The binder, an antibody Fv, covers a surface of helices and loops on a MoaD/ThiS family protein from Gammaproteobacteria, where acidic side chains lie among small and nonpolar ones. Nothing here has been assayed: every structure and every effect on binding is a model's prediction.

Target: MTTVTVRIPSPLRSHADGQAELTVSGATVGEILVELARRYPALGQRLLTPEGAVRPYVNLFVGERNLNALAGLDTPLQGGEVISVLPAVAGGQRGKGIRRA

Starting design: VH: EVQLQESGPSLVKPSQTLSLTCSVTGDSISNYPWSWIRKFPGNKLEYMGYITAEGNTNYHPSLKSRISITRDTSKNQHYLQLSSVTTEDTATYYCANLSQAYWGEGTLVTVSA VL: DIVLTQSPATLSVTPGDSVSLSCRASQSVSRTLHWYQQKSHESPRLLIKYAELLMSGIPSRFSGSGSGTDFTLSINSVETEDFGMYFCQQSKSFSQTFGGGTKLEIK

Co-folded model of the target and the binder:
């Protein structure tokens, strides 16, 4: 059983019972997100389309690596990874979620 | 709407290199990983490999010595090359984005003397 | 590679019948098992993702179940457009693999 930690950004924590981190089991990033959406439907709607694809303005990291440098939702997990959920920076804007006090 | 279209020669001689192009419209290829899959006569499907959104590749071990997946982001295309082909490489070749369930129409490539 | 064994190889039915197609993995794939339909001269069409998630636009007569090594695709009251090939696919490990397929044909 492969478990990982999913880090939830502050704006989305109300959809995860206020939690900043969740422990989730799954063999791939896609399985993790589907399970997360099962447990927290409102969070899932912010992250995934009804078809289970990642919404365009959401970035996912496995450790320090962007999912785009990996195999997307098919990225395999070994256990103990940290998956970080971040809003994508539109138009090259950066730090929109981190530039305020 | 994202669309994928394979193109390339339908007939390739043994020992030569099979080269196919996947043209993508409707989104940037830099946003997704892209895969090549082939279907043999007799309906067996084989996953050949992928290229990530950032351009890194990973190939099926049985093909690793013969396969190359590359891309040209300015043309929004990615490419399959399979060297040293034999008649056993005769198949319908698809480009795909499996996460979004996007598939090209497929192109039959026959390897024949 | 993870081997996916589909059974039966051919399933002959009359429209209106309900059927189950089996996919067995040589080792656990957790729930990262997906089902495709492919009709002659068409591209594969994803029906079910992650064992049981029905894709948008797929009729509700299709359903999936299973986890680990044993998976089932069910078609409740087969319709004439359902005849064709059905493949399972695992994406748990990189050398992603497909099953050998089940041909669903009219009796």
């Amino acid at each position: 059983m492969t478990t990982v930690t999913v880090r939830i950004p502050s704006p989305l924590r109300s959809h995860a019972d206020g939690q900043a981190e969740l422990t989730v089991s799954g063999a791939t990033v896609g399985e993790i997100l589907v399970e997360l959406a099962r447990r927290y439907p409102a969070l899932g709607q912010r992250l995934l389309t009804p078809e289970g694809a990642v919404r365009p303005y959401v970035n996912l990291f496995v450790g320090e690596r962007n999912l785009n440098a990996l195999a997307g939702l098919d990225t395999p997990l070994q256990g103990g990874e940290v998956i970080s959920v971040l809003p994508a920076v539109a138009g090259g804007q950066r730090g929109k979620g981190i530039r305020r006090a | 709407e994202v669309q994928l279209q394979e193109s390339g020669p339908s007939l390739v001689k043994p020992s030569q290199t099979l080269s196919l192009t996947c043209s993508v419209t409707g989104d940037s290829i830099s946003n997704y990983p892209w895969s090549w899959i082939r279907k043999f006569p007799g309906n067996k499907l084989e996953y050949m490999g992928y290229i990530t959104a950032e351009g890194n590749t990973n190939y099926h071990p049985s093909l690793k010595s013969r396969i190359s997946i590359t891309r040209d982001t300015s043309k929004n295309q990615h490419y399959l090359q399979l060297s040293s082909v034999t008649t056993e490489d005769t198949a319908t070749y698809y480009c795909a984005n499996l996460s979004q369930a996007y598939w090209g129409e497929g192109t039959l490539v026959t390897v024949s003397a | 590679d993870i081997v996916l064994t589909q059974s039966p190889a051919t399933l002959s039915v009359t429209p209106g019948d309900s059927v189950s197609l089996s996919c067995r993995a040589s080792q656990s794939v957790s729930r990262t098992l997906h089902w495709y339909q492919q009709k002659s001269h068409e591209s594969p069409r994803l029906l079910i993702k992650y064992a049981e998630l029905l894709m948008s636009g797929i009729p509700s007569r299709f359903s999936g179940s299973g986890s680990g090594t044993d998976f089932t695709l069910s078609i409740n009251s087969v319709e004439t457009e359902d005849f064709g090939m059905y493949f399972c696919q695992q994406s748990k490990s990189f050398s992603q693999t497909f099953g050998g397929g089940t041909k669903l044909e009219i009796k």

Numbering runs sequentially along each chain. Binder residues carry VH or VL, and all others belong to the target. Each design is made from, and compared with, the parent sequence, meaning the best so far.

Problem: VH Tyr50, in CDR-H2, packs against Ala71. If we swap in VH Y50K, is the binder predicted to hold on any differently?

Solution: Yes, its predicted hold is far weaker, and the edit is dropped. No reliable pose emerges. A flexible, charged lysine is probably a poor substitute for a flat ring against alanine's methyl group.

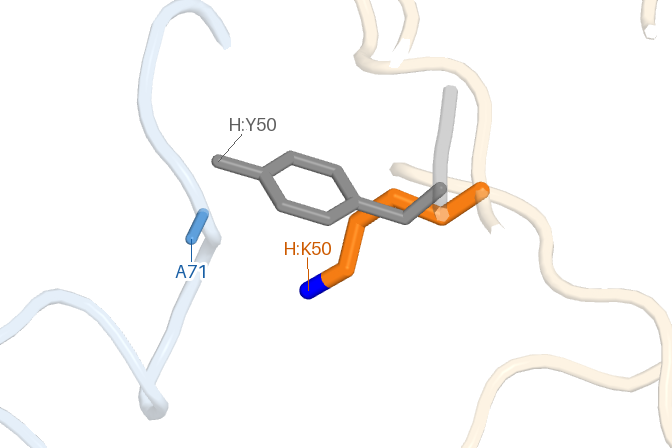
VH Y50K beside Ala71, with the old side chain gray, the new one orange and target residues blue. Here and below, any dashes link polar atoms that lie close in one sampled model; some don't hold up in repeat predictions, and the text doesn't count them.

Problem: VH Gln100, in CDR-H3, rests against the target's Ala53. Going by the prediction, is VH Q100N something I'd regret ordering?

Solution: Probably; modelled binding gets worse, so glutamine stays. Asparagine keeps the amide but is one carbon shorter. With no trustworthy pose, the cause is unclear.

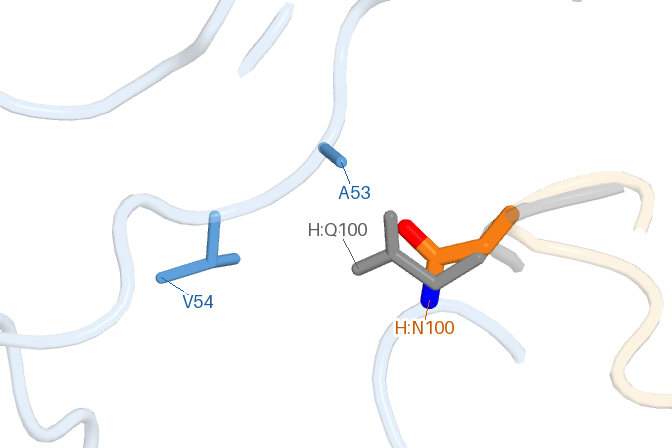
VH Q100N near the target's Ala53 and Val54, overlaid on the parent's pose.

Problem: VH Ser99, in CDR-H3, touches Leu73. If the binder carried VH S99R, would its predicted binding get stronger?

Solution: Yes, it is predicted to get much stronger, and this becomes the parent sequence. Arginine packs along Leu73 and Asp74 and forms a salt bridge with Asp74, the likely source of the gain. Elsewhere, VH Asn56 gains a hydrogen bond to the Ala69 backbone, and VL Arg31 settles against Glu31.

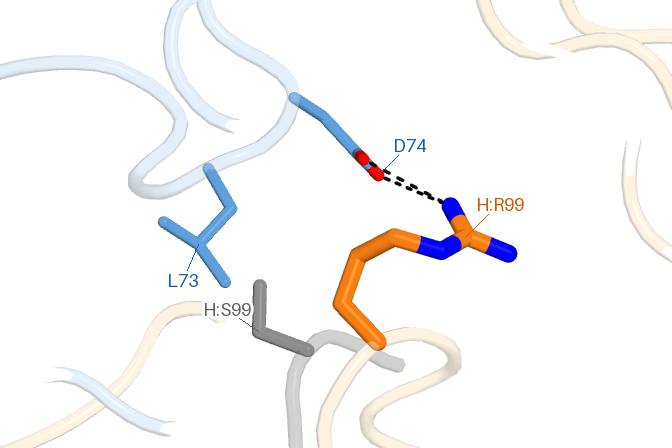
VH S99R with Leu73 and Asp74.

Problem: VL Ser30, in CDR-L1, hydrogen-bonds to Glu31. Does swapping in VL S30E change the modelled hold?

Solution: Yes, the modelled hold is far weaker, so serine stays. The glutamate packs on Ala27 and bonds to its backbone, but sits close to Glu31, which probably repels it. Hydrogen bonds also vanish from VH Glu54 to Asn68, VH Asn56 to Ala69, and VL Thr32 to Glu31.

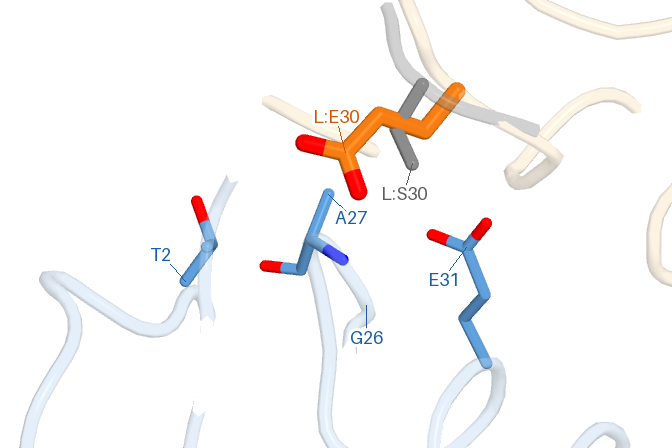
VL S30E with Thr2, Gly26, Ala27 and Glu31.

Problem: VL Arg31, in CDR-L1, lies against Glu31 and hydrogen-bonds to it through the backbone. Would predicted binding make me regret VL R31Y?

Solution: Probably; predicted binding gets far worse, and the edit is discarded. The model cannot place the binder with confidence. Losing a positive charge beside Glu31 may matter, as may the stiff ring's bulk.

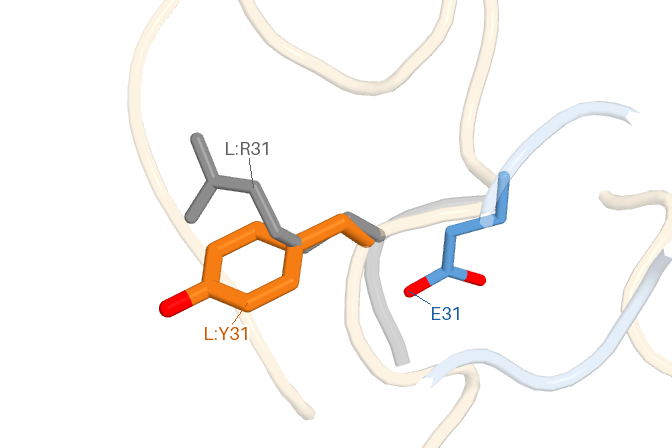
VL R31Y near Glu31, overlaid on the parent's pose.

Problem: VL Tyr50, in CDR-L2, covers Gly30, Glu31 and Val34. With VL Y50I, would computed binding get stronger?

Solution: No, computed binding weakens sharply, and tyrosine stays. No dependable pose is found. Glycine leaves a flat spot on this helix, which a ring presumably covers better than a branched side chain.

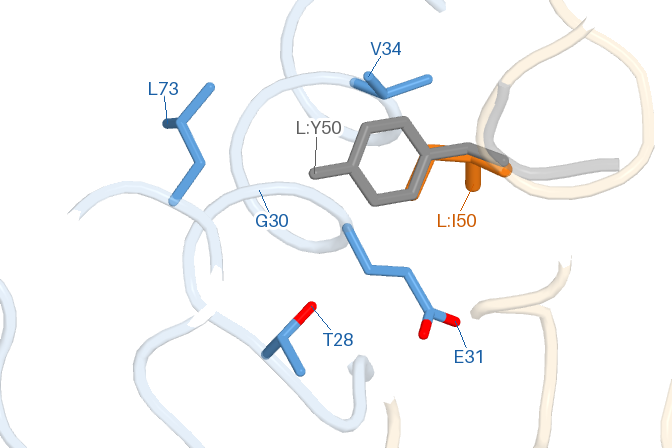
VL Y50I near Gly30, Glu31 and Val34, overlaid on the parent's pose.

Problem: VH Ala101, in CDR-H3, makes no lasting contact with the target. If we swap in VH A101P, does the predicted hold change?

Solution: Yes, it is predicted to hold on better, giving a new parent sequence. Proline makes no lasting contact either, and VH Gln100 loosens from the target's Ala53. Contacts don't explain the gain; proline may stiffen the loop bearing VH Arg99.

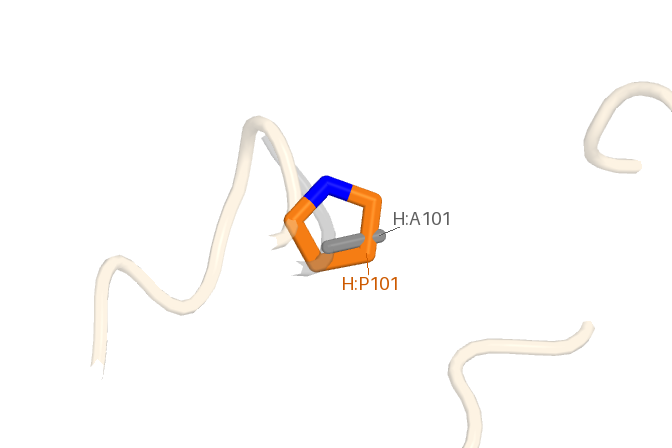
VH A101P, with no target residue close enough to draw.

Problem: VH Pro33, in CDR-H1, packs against Ala71. Is VH P33V an order I'd regret, as modelled?

Solution: Not really; modelled binding is about unchanged, and the parent sequence stands. Valine also packs against Ala71, suggesting that either compact nonpolar residue serves, although VH Ala53 loses its backbone hydrogen bond to Asn68.

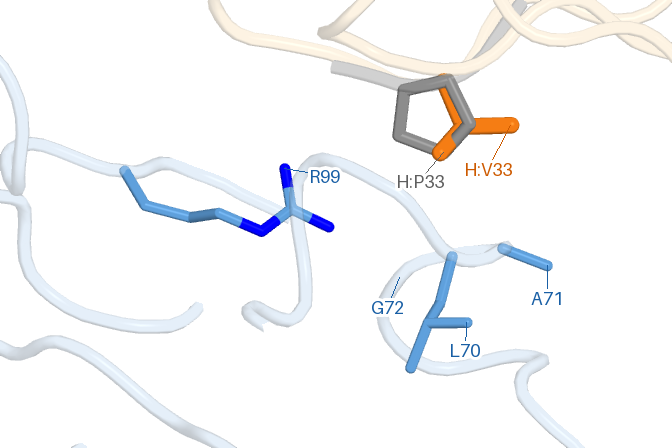
VH P33V with Leu70, Ala71 and Gly72.

Problem: VH Gln100 now only grazes the target's Ala53. If this parent sequence carried VH Q100N, would predicted binding strengthen?

Solution: No, predicted binding stays about the same, and the edit is not kept. Asparagine brushes the target's Glu51 and Ala53. The edit that hurt earlier is neutral beside VH Pro101, perhaps because this position has already lost most of its contact.

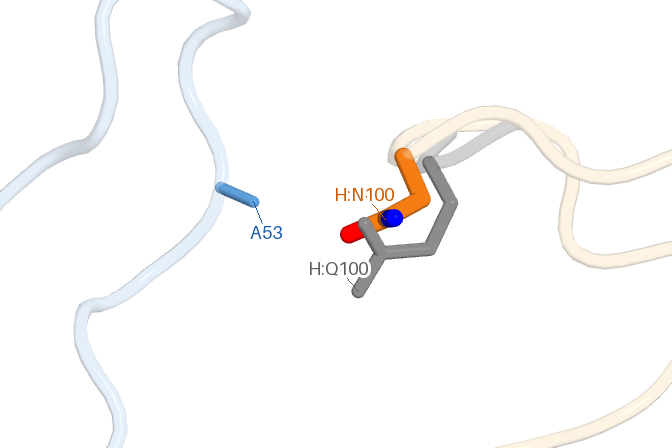
VH Q100N beside the target's Ala53.

Problem: VH Asp27, in CDR-H1, grazes Arg100. VL Thr32, in CDR-L1, packs on Thr28 and hydrogen-bonds to Glu31, while VL Tyr50 covers Gly30, Glu31 and Val34. Does VH D27W/VL T32M/VL Y50N alter the computed hold?

Solution: Yes, the computed hold is far weaker, and all three are dropped. No credible pose remains. Removing the VL Tyr50 ring again is a plausible cause, but these edits cannot be separated.

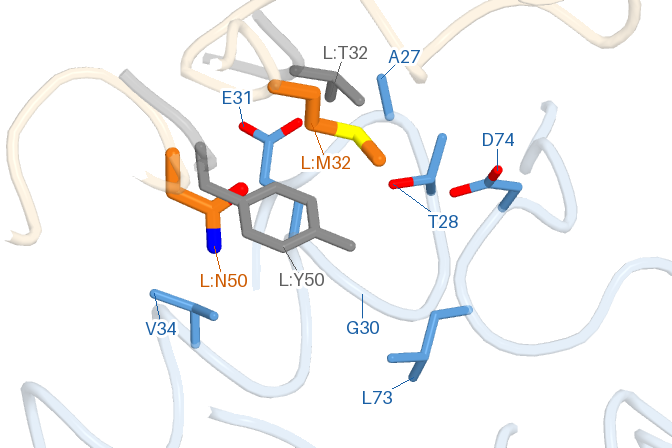
VL T32M/Y50N near Thr28, Gly30, Glu31 and Val34, overlaid on the parent's pose.

Problem: VL Phe94, in CDR-L3, leans on Pro76. Do the predictions suggest I'd regret VL F94W?

Solution: Not really; predicted binding is much the same, and phenylalanine stays. Tryptophan only skims Pro76, so its larger ring seems to add no useful packing.

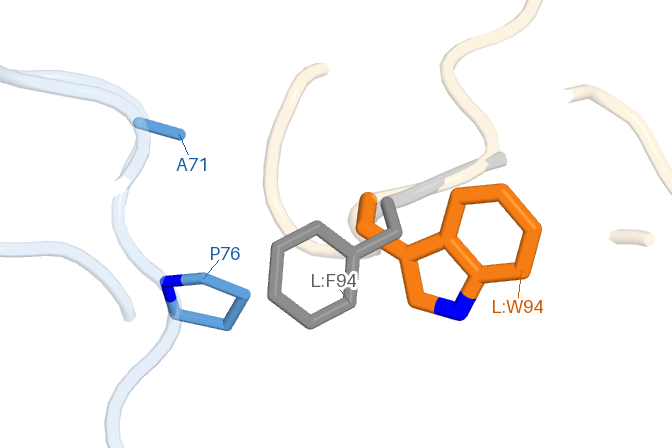
VL F94W with Ala71 and Pro76.

Problem: VL Thr32 packs on Thr28 and hydrogen-bonds to Glu31. If the binder carried VL T32V, would modelled binding get stronger?

Solution: No, modelled binding stays about level, and threonine is retained. Valine has a similar shape without the hydroxyl and packs on both Thr28 and Glu31. Fit appears to count for more here than the hydrogen bond.

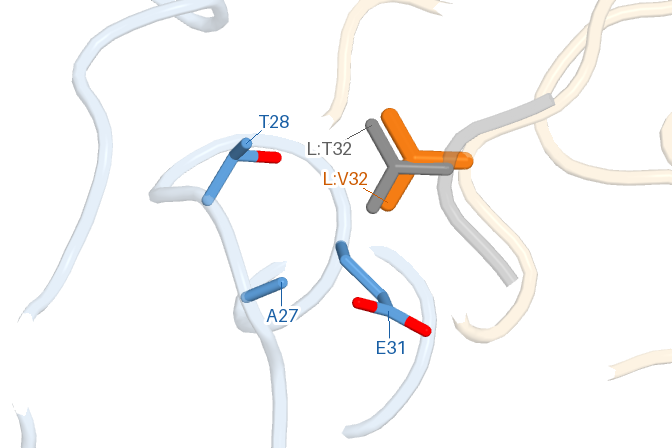
VL T32V with Ala27, Thr28 and Glu31.

Problem: In CDR-H2, VH Ala53 packs on Asn68 with a backbone-to-backbone hydrogen bond, and VH Asn56 grazes Ala69. VL Ser30 bonds to Glu31. Does VH A53T/VH N56I/VL S30F change the predicted hold?

Solution: Yes, the predicted hold is far weaker, and none is kept. Threonine still packs on Asn68 and bonds to its backbone, isoleucine skims Ala69, and phenylalanine trades Glu31 for Met1, Thr2 and Ala27. VH Glu54 leaves Asn68 for a salt bridge with Arg65, and VL Arg31 nears the like-charged Arg38. The disturbed CDR-H2 pairing may contribute, though no single edit can be blamed.

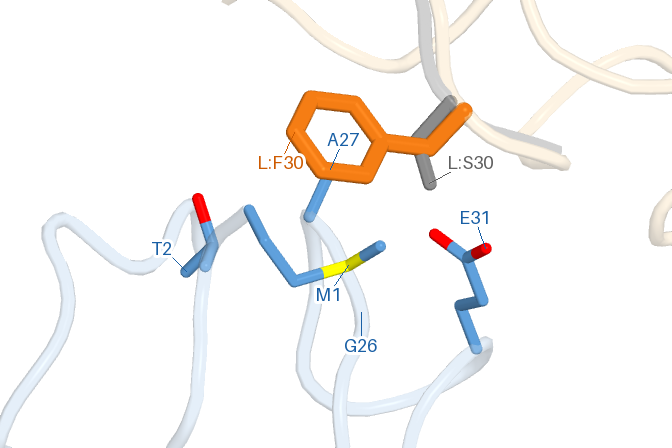
VL S30F with Met1, Thr2, Ala27 and Glu31.

Problem: VL Ser30 still hydrogen-bonds to Glu31. On computed binding, would I regret ordering VL S30W?

Solution: Probably; computed binding gets worse, so the edit is set aside. Tryptophan gives up Glu31 and spreads over Met1, Ser25, Gly26 and Ala27. Touching more residues doesn't help, possibly because so large a ring fits this edge poorly.

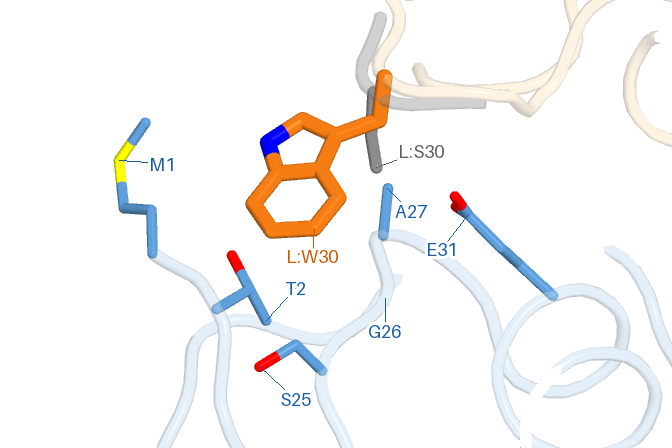
VL S30W with Met1, Ser25, Gly26, Ala27 and Glu31.

Problem: VH Thr52, in CDR-H2, packs on Ala69 and Leu70, VH Gln100 grazes the target's Ala53, and VL Phe94 leans on Pro76. Would VH T52S/VH Q100N/VL F94Y strengthen predicted binding?

Solution: Yes, predicted binding gets stronger, and all three enter the parent sequence. Serine gives up Leu70, keeps Ala69 and hydrogen-bonds to the Asn68 backbone. Asparagine brushes the target's Glu51 and Ala53, and tyrosine stays on Pro76. VL Thr32 now packs on Glu31 instead of bonding to it. VH Q100N alone was neutral on the same parent, so the serine's new bond is a tempting explanation, but the credit belongs to the set.

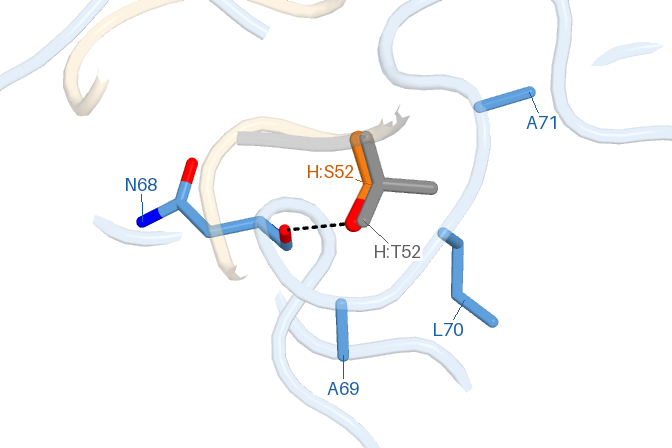
VH T52S with Asn68, Ala69, Leu70 and Ala71.

Problem: VL Ser30 keeps its hydrogen bond to Glu31. If we swap in VL S30H, is the modelled hold any different?

Solution: Not really; the modelled hold is about as before, and serine stays. Histidine packs on Ala27 without bonding to Glu31. That bond thus seems dispensable, which points to charge and bulk as the trouble with glutamate and tryptophan.

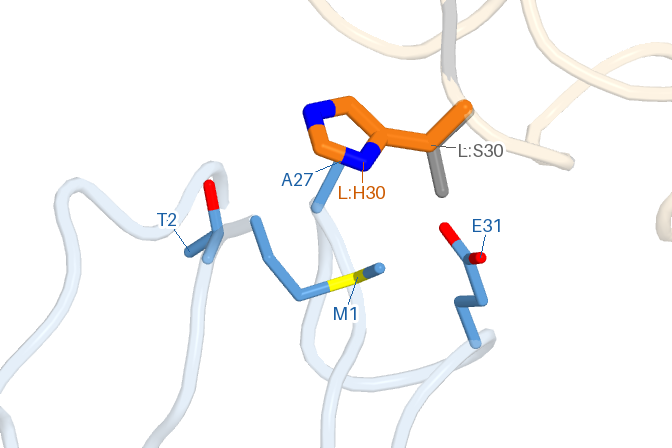
VL S30H with Met1, Thr2, Ala27 and Glu31.

The best design carries VH T52S/S99R/Q100N/A101P and VL F94Y. It is predicted to bind far better than the start, with a confidently modelled interface.

Final design: VH: EVQLQESGPSLVKPSQTLSLTCSVTGDSISNYPWSWIRKFPGNKLEYMGYISAEGNTNYHPSLKSRISITRDTSKNQHYLQLSSVTTEDTATYYCANLRNPYWGEGTLVTVSA VL: DIVLTQSPATLSVTPGDSVSLSCRASQSVSRTLHWYQQKSHESPRLLIKYAELLMSGIPSRFSGSGSGTDFTLSINSVETEDFGMYFCQQSKSYSQTFGGGTKLEIK

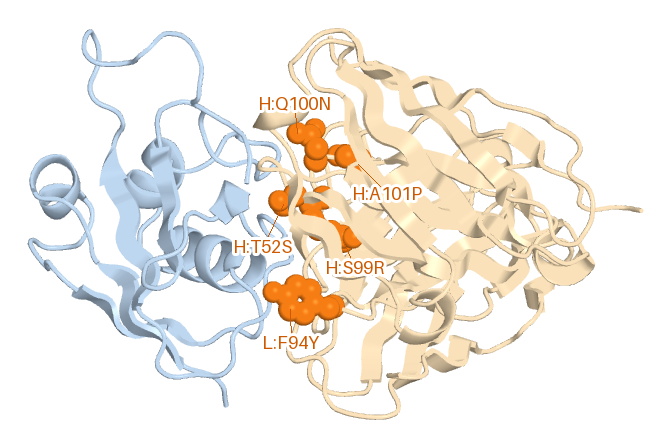
The whole final complex, with the target pale blue, the binder pale orange and side chains that differ from the start as orange spheres.

For this target, the predictions favor arginine at VH 99, pairing with Asp74, which VL Gln96 also hydrogen-bonds. They favor keeping VH Tyr50 on Leu70 and Ala71, VL Tyr50 over Gly30, Glu31 and Val34, and VL Arg31 beside Glu31. In the best design, VH Ser52, VH Ala53 and VH Glu54 all bond to the Asn68 backbone, and proline at VH 101 helps without steady contact. There is latitude for proline or valine at VH 33, threonine or valine at VL 32, serine or histidine at VL 30, and an aromatic ring at VL 94. The predictions argue against an acid or a very large ring at VL 30, against replacing VL Arg31 with tyrosine, and against giving up either Tyr50 ring of VH or VL.